Q: The target is a PIN domain nuclease from Burkholderiales, and the binder is a 77-residue minibinder.
Target sequence: MSERPLTDGAHRPPIAILDTNALLDWRVFKDPAATPVAEALAAGTLRWLASAAMETEWHHVWPRSAFARWQPDPALTTTVFDHAERVAEPPRGPLRCKDPDDQVFIDLALHVGATWLFTKDAALLKLAGRARRLTGLRVLSLQDWVARHGASLRPLDAPPTPLSPDRPPCTTPLPA
Starting binder sequence: MEEIEREIRRLFSLLRKQARRTSRDKMSEEQRYELRDIYYELLGLENAMRTGQYSEREIRRQIREFQKRLREFAASQ
Structures and binding effects alike are computed here; none has been measured. The starting binder is the first reference. True or false: the mutant combining arginine 36 to glutamate, leucine 42 to valine and tyrosine 54 to alanine is predicted to bind about as well as the reference.

A: False; predicted binding improves, and this mutant becomes the reference. In the binder's second helix, Arg36 lies against the target's His60, whereas Glu36 forms a salt bridge with the target's Arg64, despite having the target's Asp101, a like charge, nearby. Residue 42, also in that helix, has no steady contact before or after. In the following loop, Tyr54 rests on the target's Arg69, and Ala54 gives that up. The new charge pairing may help, but the three substitutions come together and the whole pose shifts, so none can be credited alone.

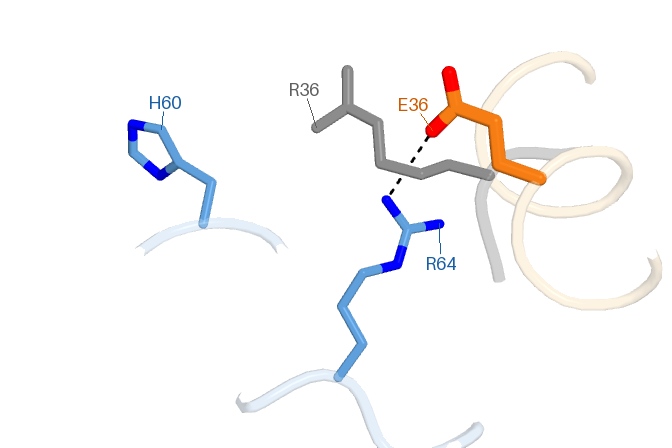
Close-up of arginine 36 to glutamate, with the old side chain gray, the new one orange and the target's His60 and Arg64 blue. Each close-up shows one of several predicted models, with close polar atoms joined by dashes; the text counts only contacts that most of the models share.

Q: Next, aspartate 37 to phenylalanine with arginine 50 to phenylalanine. Is this pair predicted to be favourable for binding the target?

A: No, unfavourable: predicted binding falls far below the reference, which stays as it was. Both residues sit in the second helix. In the reference, Asp37 pairs with the target's Arg64 and Arg50 with the target's Asp31. The mutant has no reliable modelled placement, so its contacts can't be read. A plausible inference is that phenylalanine, being uncharged, cannot replace either salt bridge; the pair doesn't show which loss matters more.

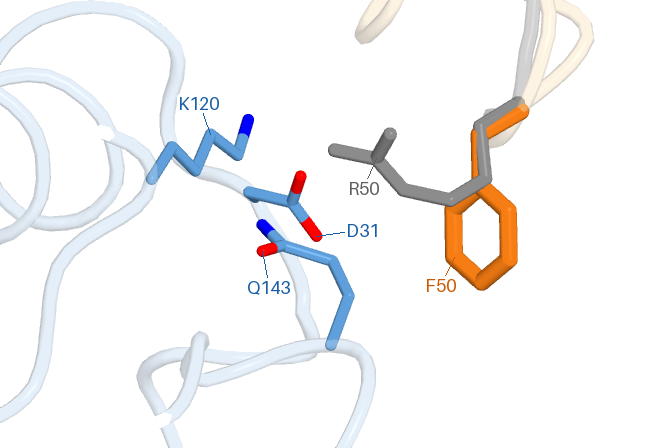
Close-up of arginine 50 to phenylalanine, laid onto the earlier design's pose, with the target's Asp31, Lys120 and Gln143.

Q: Suppose someone is deciding whether to order the mutant with serine 23 to isoleucine and threonine 51 to glutamine. Is it predicted to bind better or worse than the reference?

A: Better; predicted binding improves, and both substitutions are carried forward. Ser23, in the first helix, has no steady contact, and Ile23 only grazes the target's Lys98 and Pro100. Near the end of the second helix, Thr51 makes slight contact with the target's Asp31 and Pro32. The longer Gln51 side chain hydrogen-bonds to the backbone of the target's Phe29 and lies against Pro32. That added polar reach probably contributes, though the pose shifts again and the binder's Arg24 loses a salt bridge with the target's Asp99.

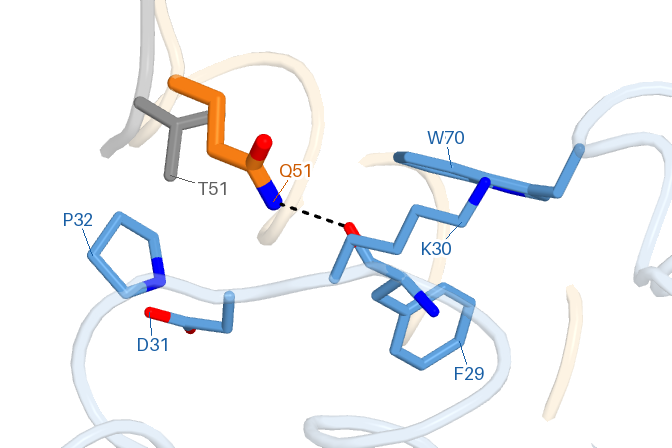
Close-up of threonine 51 to glutamine, with the target's Phe29, Lys30, Asp31, Pro32 and Trp70.

Q: Is the mutant with isoleucine 23 to phenylalanine and arginine 50 to tyrosine predicted to be a stronger binder than the reference?

A: No, weaker, so the reference is kept. Phe23 loses the light contact Ile23 had with the target's Lys98 and Pro100. Arg50 has a salt bridge with the target's Asp31 and lies against Gln143; Tyr50 keeps neither. Losing the positive charge beside Asp31 is a likely factor, but this pair alone can't separate the two positions.

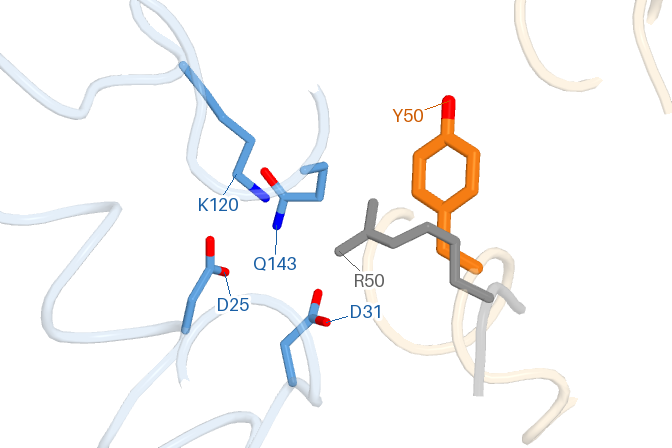
Close-up of arginine 50 to tyrosine, with the target's Asp25, Asp31, Lys120 and Gln143.

Q: True or false: arginine 50 to glutamate, on its own, is predicted to change binding very little.

A: False; predicted binding deteriorates, and the reference stands. Here the effect belongs to position 50 alone. Glu50 gains a salt bridge with the target's Lys120, but it gives up the one with Asp31 and now sits near that residue with the same charge. The inference is that the new pairing doesn't make up for the lost one and the added repulsion.

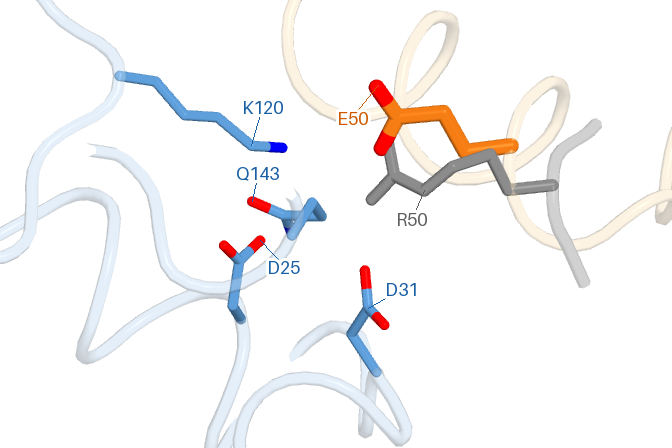
Close-up of arginine 50 to glutamate, with the target's Asp25, Asp31, Lys120 and Gln143.

Q: Is the combination of glutamate 41 to arginine and leucine 43 to phenylalanine predicted to be favourable?

A: No, unfavourable, and by a large margin; the reference is unchanged. Both positions are in the second helix, where Glu41 rests on the target's Ala66 and Leu43 on the target's Phe29. The mutant's position on the target isn't modelled with confidence, so there are no new contacts to compare. Arg41 reverses a charge and Phe43 adds bulk; either might disturb the fit, and the result doesn't say which.

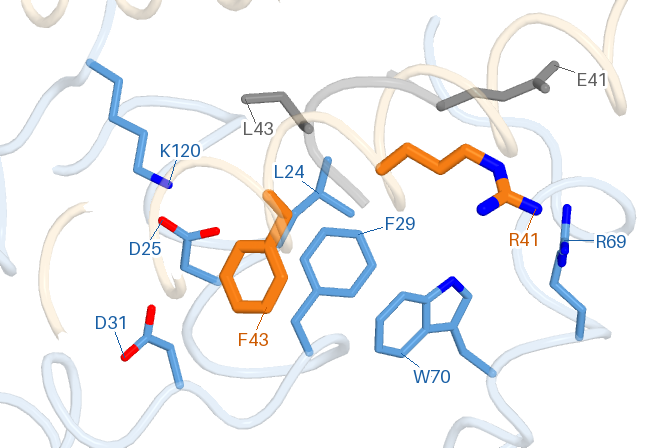
Close-up of leucine 43 to phenylalanine and glutamate 41 to arginine, with the target's Leu24, Asp25, Phe29, Asp31, Arg69, Trp70 and Lys120.

Q: For the mutant with glutamate 41 to methionine and alanine 48 to lysine, is the order worth placing: does it bind better or worse in the predictions?

A: Worse; predicted binding drops sharply, and the reference remains. Glu41 lies against the target's Ala66, and Ala48, further along the same helix, against the target's Trp70. Again the model can't settle where the mutant sits. Lysine is much larger than alanine and may crowd the surface at Trp70, but the change at 41 could equally be responsible.

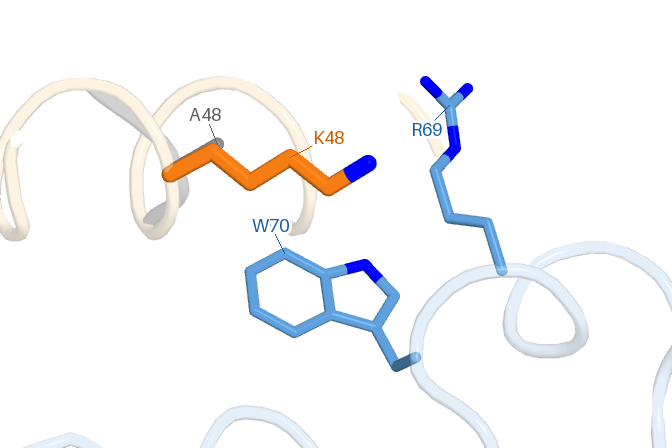
Close-up of alanine 48 to lysine, laid onto the earlier design's pose, with the target's Arg69 and Trp70.

Q: Is the single substitution glutamate 41 to proline predicted to give a stronger binder than the reference?

A: No, far weaker, and the reference is kept. With only one change, the loss can be assigned to it. Glu41 sits within the second helix, touching the target's Ala66; with proline there, no dependable pose emerges. Proline fits poorly inside a helix, so the likely problem is damage to the helix that carries most of the interface, rather than the loss of one contact.

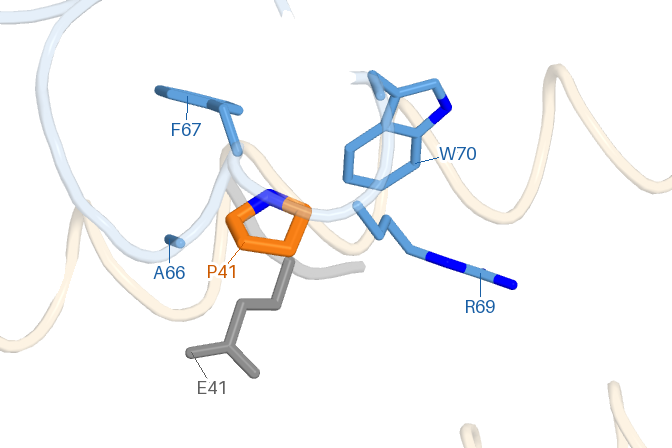
Close-up of glutamate 41 to proline, with the target's Ala66, Phe67, Arg69 and Trp70.

Q: True or false: tyrosine 33 to glutamate, glutamate 46 to glutamine and asparagine 47 to glutamate, taken together, are predicted to change binding very little.

A: True; the mutant is predicted to be about equal, and the reference isn't replaced. All three lie in the second helix. Tyr33 touches the target's Arg64 and bonds to it through its backbone; Glu33 forms a salt bridge with it instead. Gln46 loses a slight contact with the target's Lys120. Glu47 still rests on the target's Phe29 and Trp70, but is close to Asp25 and Asp31, which carry the same charge. Gains and losses may offset each other, though their individual shares are unknown.

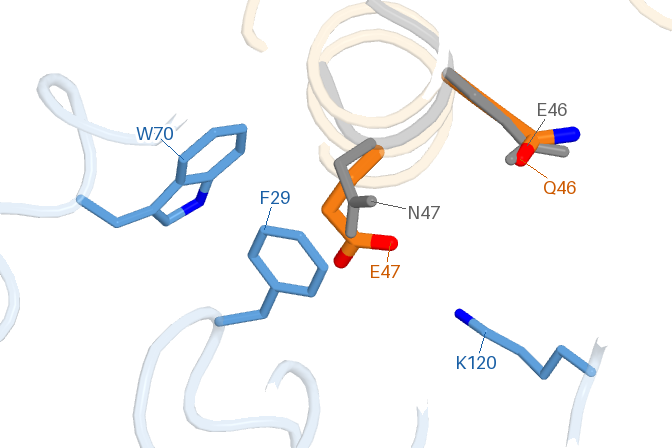
Close-up of asparagine 47 to glutamate and glutamate 46 to glutamine, with the old binder laid onto the new pose and the target's Phe29, Trp70 and Lys120.

Q: Is glutamine 53 to leucine, alone, predicted to be a favourable change?

A: Yes, favourable; this mutant becomes the reference. Residue 53 is in the loop after the second helix. Gln53 makes only marginal contact with the target's Trp70, while Leu53 lies firmly against it. A greasy side chain suits an aromatic neighbour better than a polar one, which is a reasonable explanation for the gain.

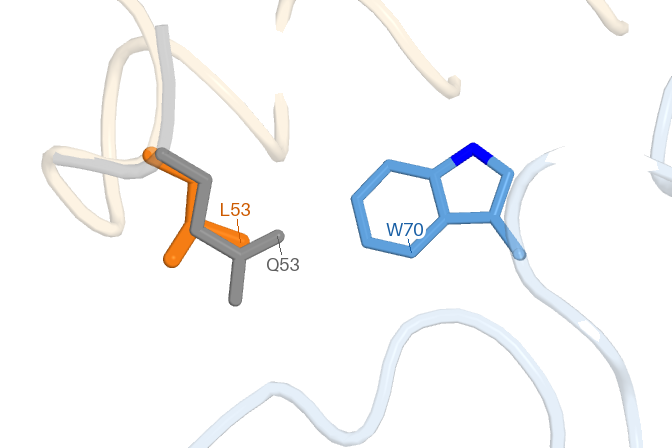
Close-up of glutamine 53 to leucine, with the target's Trp70.

Q: Consider ordering the mutant with isoleucine 23 to arginine, glutamate 41 to aspartate and glutamine 51 to lysine. Better or worse than the reference, by prediction?

A: Worse, by a wide margin, so the reference stays. Arg23 gains contact with the target's Pro100, and Asp41 still touches Ala66. Lys51 forms a salt bridge with the target's Asp31 and touches Trp70, but loses Gln51's hydrogen bond to the backbone of Phe29 and its contact with Pro32. Those losses may contribute, yet the contacts don't account for so large a drop.

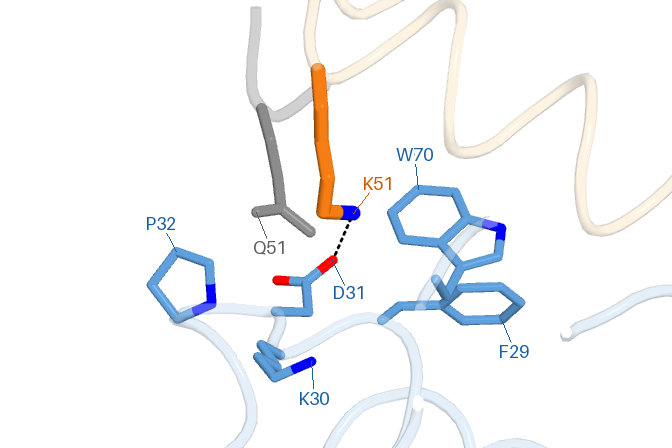
Close-up of glutamine 51 to lysine, with the target's Phe29, Lys30, Asp31, Pro32 and Trp70.

Q: Is leucine 43 to tryptophan, by itself, predicted to make a stronger binder than the reference?

A: No, weaker; the reference holds. Leu43 rests on the target's Phe29. Trp43 keeps that contact and adds one with the target's Asn21, but the binder's Tyr39 loses its hydrogen bond to that same Asn21. The likely reading is that the bulkier ring gains surface at the expense of a neighbour's polar contact.

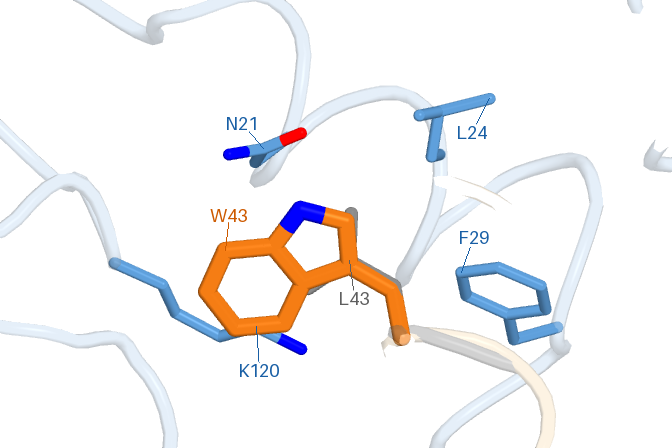
Close-up of leucine 43 to tryptophan, with the target's Asn21, Leu24, Phe29 and Lys120.

Q: True or false: arginine 16 to glutamine, tyrosine 40 to histidine and leucine 53 to isoleucine together leave predicted binding nearly unchanged.

A: False; it deteriorates greatly, and the reference is retained. In the reference, Arg16 of the first helix touches the target's Ala122, Tyr40 of the second helix lies among the target's Leu24, Val61, Arg64 and Phe67, and Leu53 covers Trp70. The mutant yields no pose firm enough to interpret. Histidine is smaller and more polar than tyrosine, so it may fill that largely greasy site poorly, but the other two changes can't be excluded.

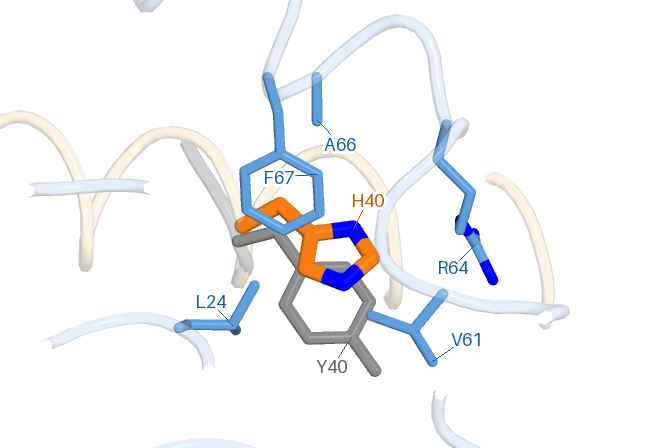
Close-up of tyrosine 40 to histidine, laid onto the earlier design's pose, with the target's Leu24, Val61, Arg64, Ala66 and Phe67.

Q: Is the set aspartate 25 to glutamate, glycine 44 to alanine and asparagine 47 to lysine, all in the binder, predicted to be favourable?

A: Yes, favourable, and the mutant becomes the reference. The binder's residue 25, in the first helix, has no steady contact either way. In the second helix, Gly44 has only faint contact with the target, while Ala44 lies against the target's Ala66, Phe67 and Trp70. Asn47 hydrogen-bonds to the target's Asp25; Lys47 forms salt bridges with the target's Asp25 and Asp31, although Lys120 is a like charge nearby. The binder's Arg50 loses its own salt bridge with Asp31. Better charge matching and a small greasy contact may both help, but their shares are unresolved.

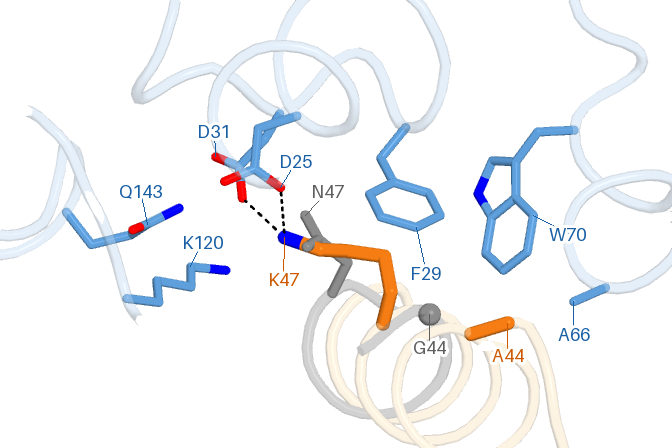
Close-up of asparagine 47 to lysine and glycine 44 to alanine, with the target's Asp25, Phe29, Asp31, Ala66, Trp70, Lys120 and Gln143.

Q: With isoleucine 23 to tyrosine and alanine 44 to leucine, does the mutant merit an order: is it predicted to bind better or worse than the reference?

A: Worse; predicted binding falls steeply, and the reference survives. Ile23 touches the target's Pro100, and Ala44 sits against Ala66, Phe67 and Trp70. No credible placement comes out for the mutant. Leucine may be too large for the space alanine occupies, but tyrosine 23 changes size and polarity too, so the cause stays open.

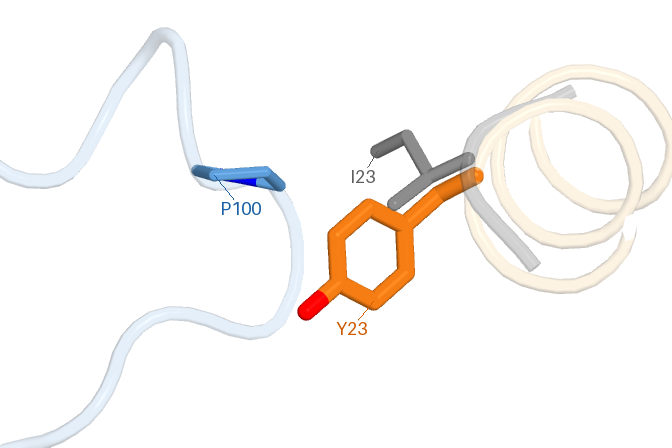
Close-up of isoleucine 23 to tyrosine, laid onto the earlier design's pose, with the target's Pro100.

Q: Which design is the overall best, and what does this target want from a binder?

A: The best is the mutant with glutamate 25, alanine 44 and lysine 47, built on the earlier gains. It is predicted to bind far better than the starting binder.
Final binder sequence: MEEIEREIRRLFSLLRKQARRTIREKMSEEQRYELEDIYYEVLALEKAMRQGLASEREIRRQIREFQKRLREFAASQ

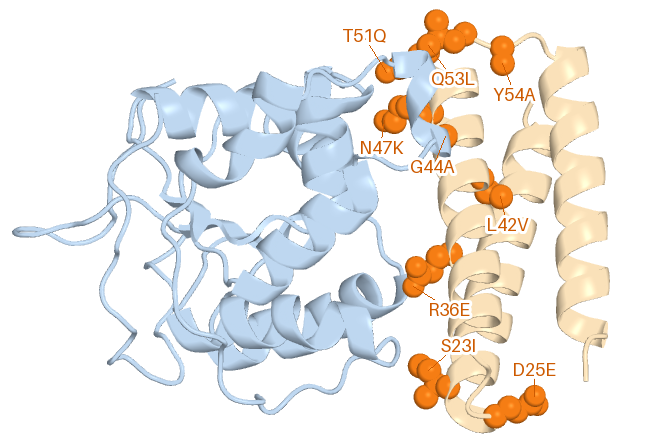
The whole final complex, with the target pale blue, the binder pale orange and the side chains that differ from the start shown as orange spheres.

The second helix and the loop after it carry most of the modelled interface. Facing the target's Arg64, the predictions favor acidic residues at 36 and 37. Near the target's Asp25 and Asp31, they favor lysine at 47, within a winning set, and arginine at 50, where glutamate alone is worse. Arg50 no longer pairs with Asp31 in the final model, so its role there is less certain.

Around the target's Trp70, leucine at 53 is the clearest gain, supported by a single substitution. Small alanines at 44 and 48 fit the final model, and larger replacements appear only in failed pairs. Glutamine at 51 suits the backbone of Phe29, while tyrosine at 40 fills a mostly greasy site; the evidence for both comes from combined changes.

Keep glutamate at 41: proline alone is severely harmful, and every other replacement tried there belongs to a failing combination. Keep leucine at 43, since tryptophan alone is worse. Above all, the predictions advise against breaking the second helix, putting negative charge at 50, or adding bulk where the helix lies close to the target.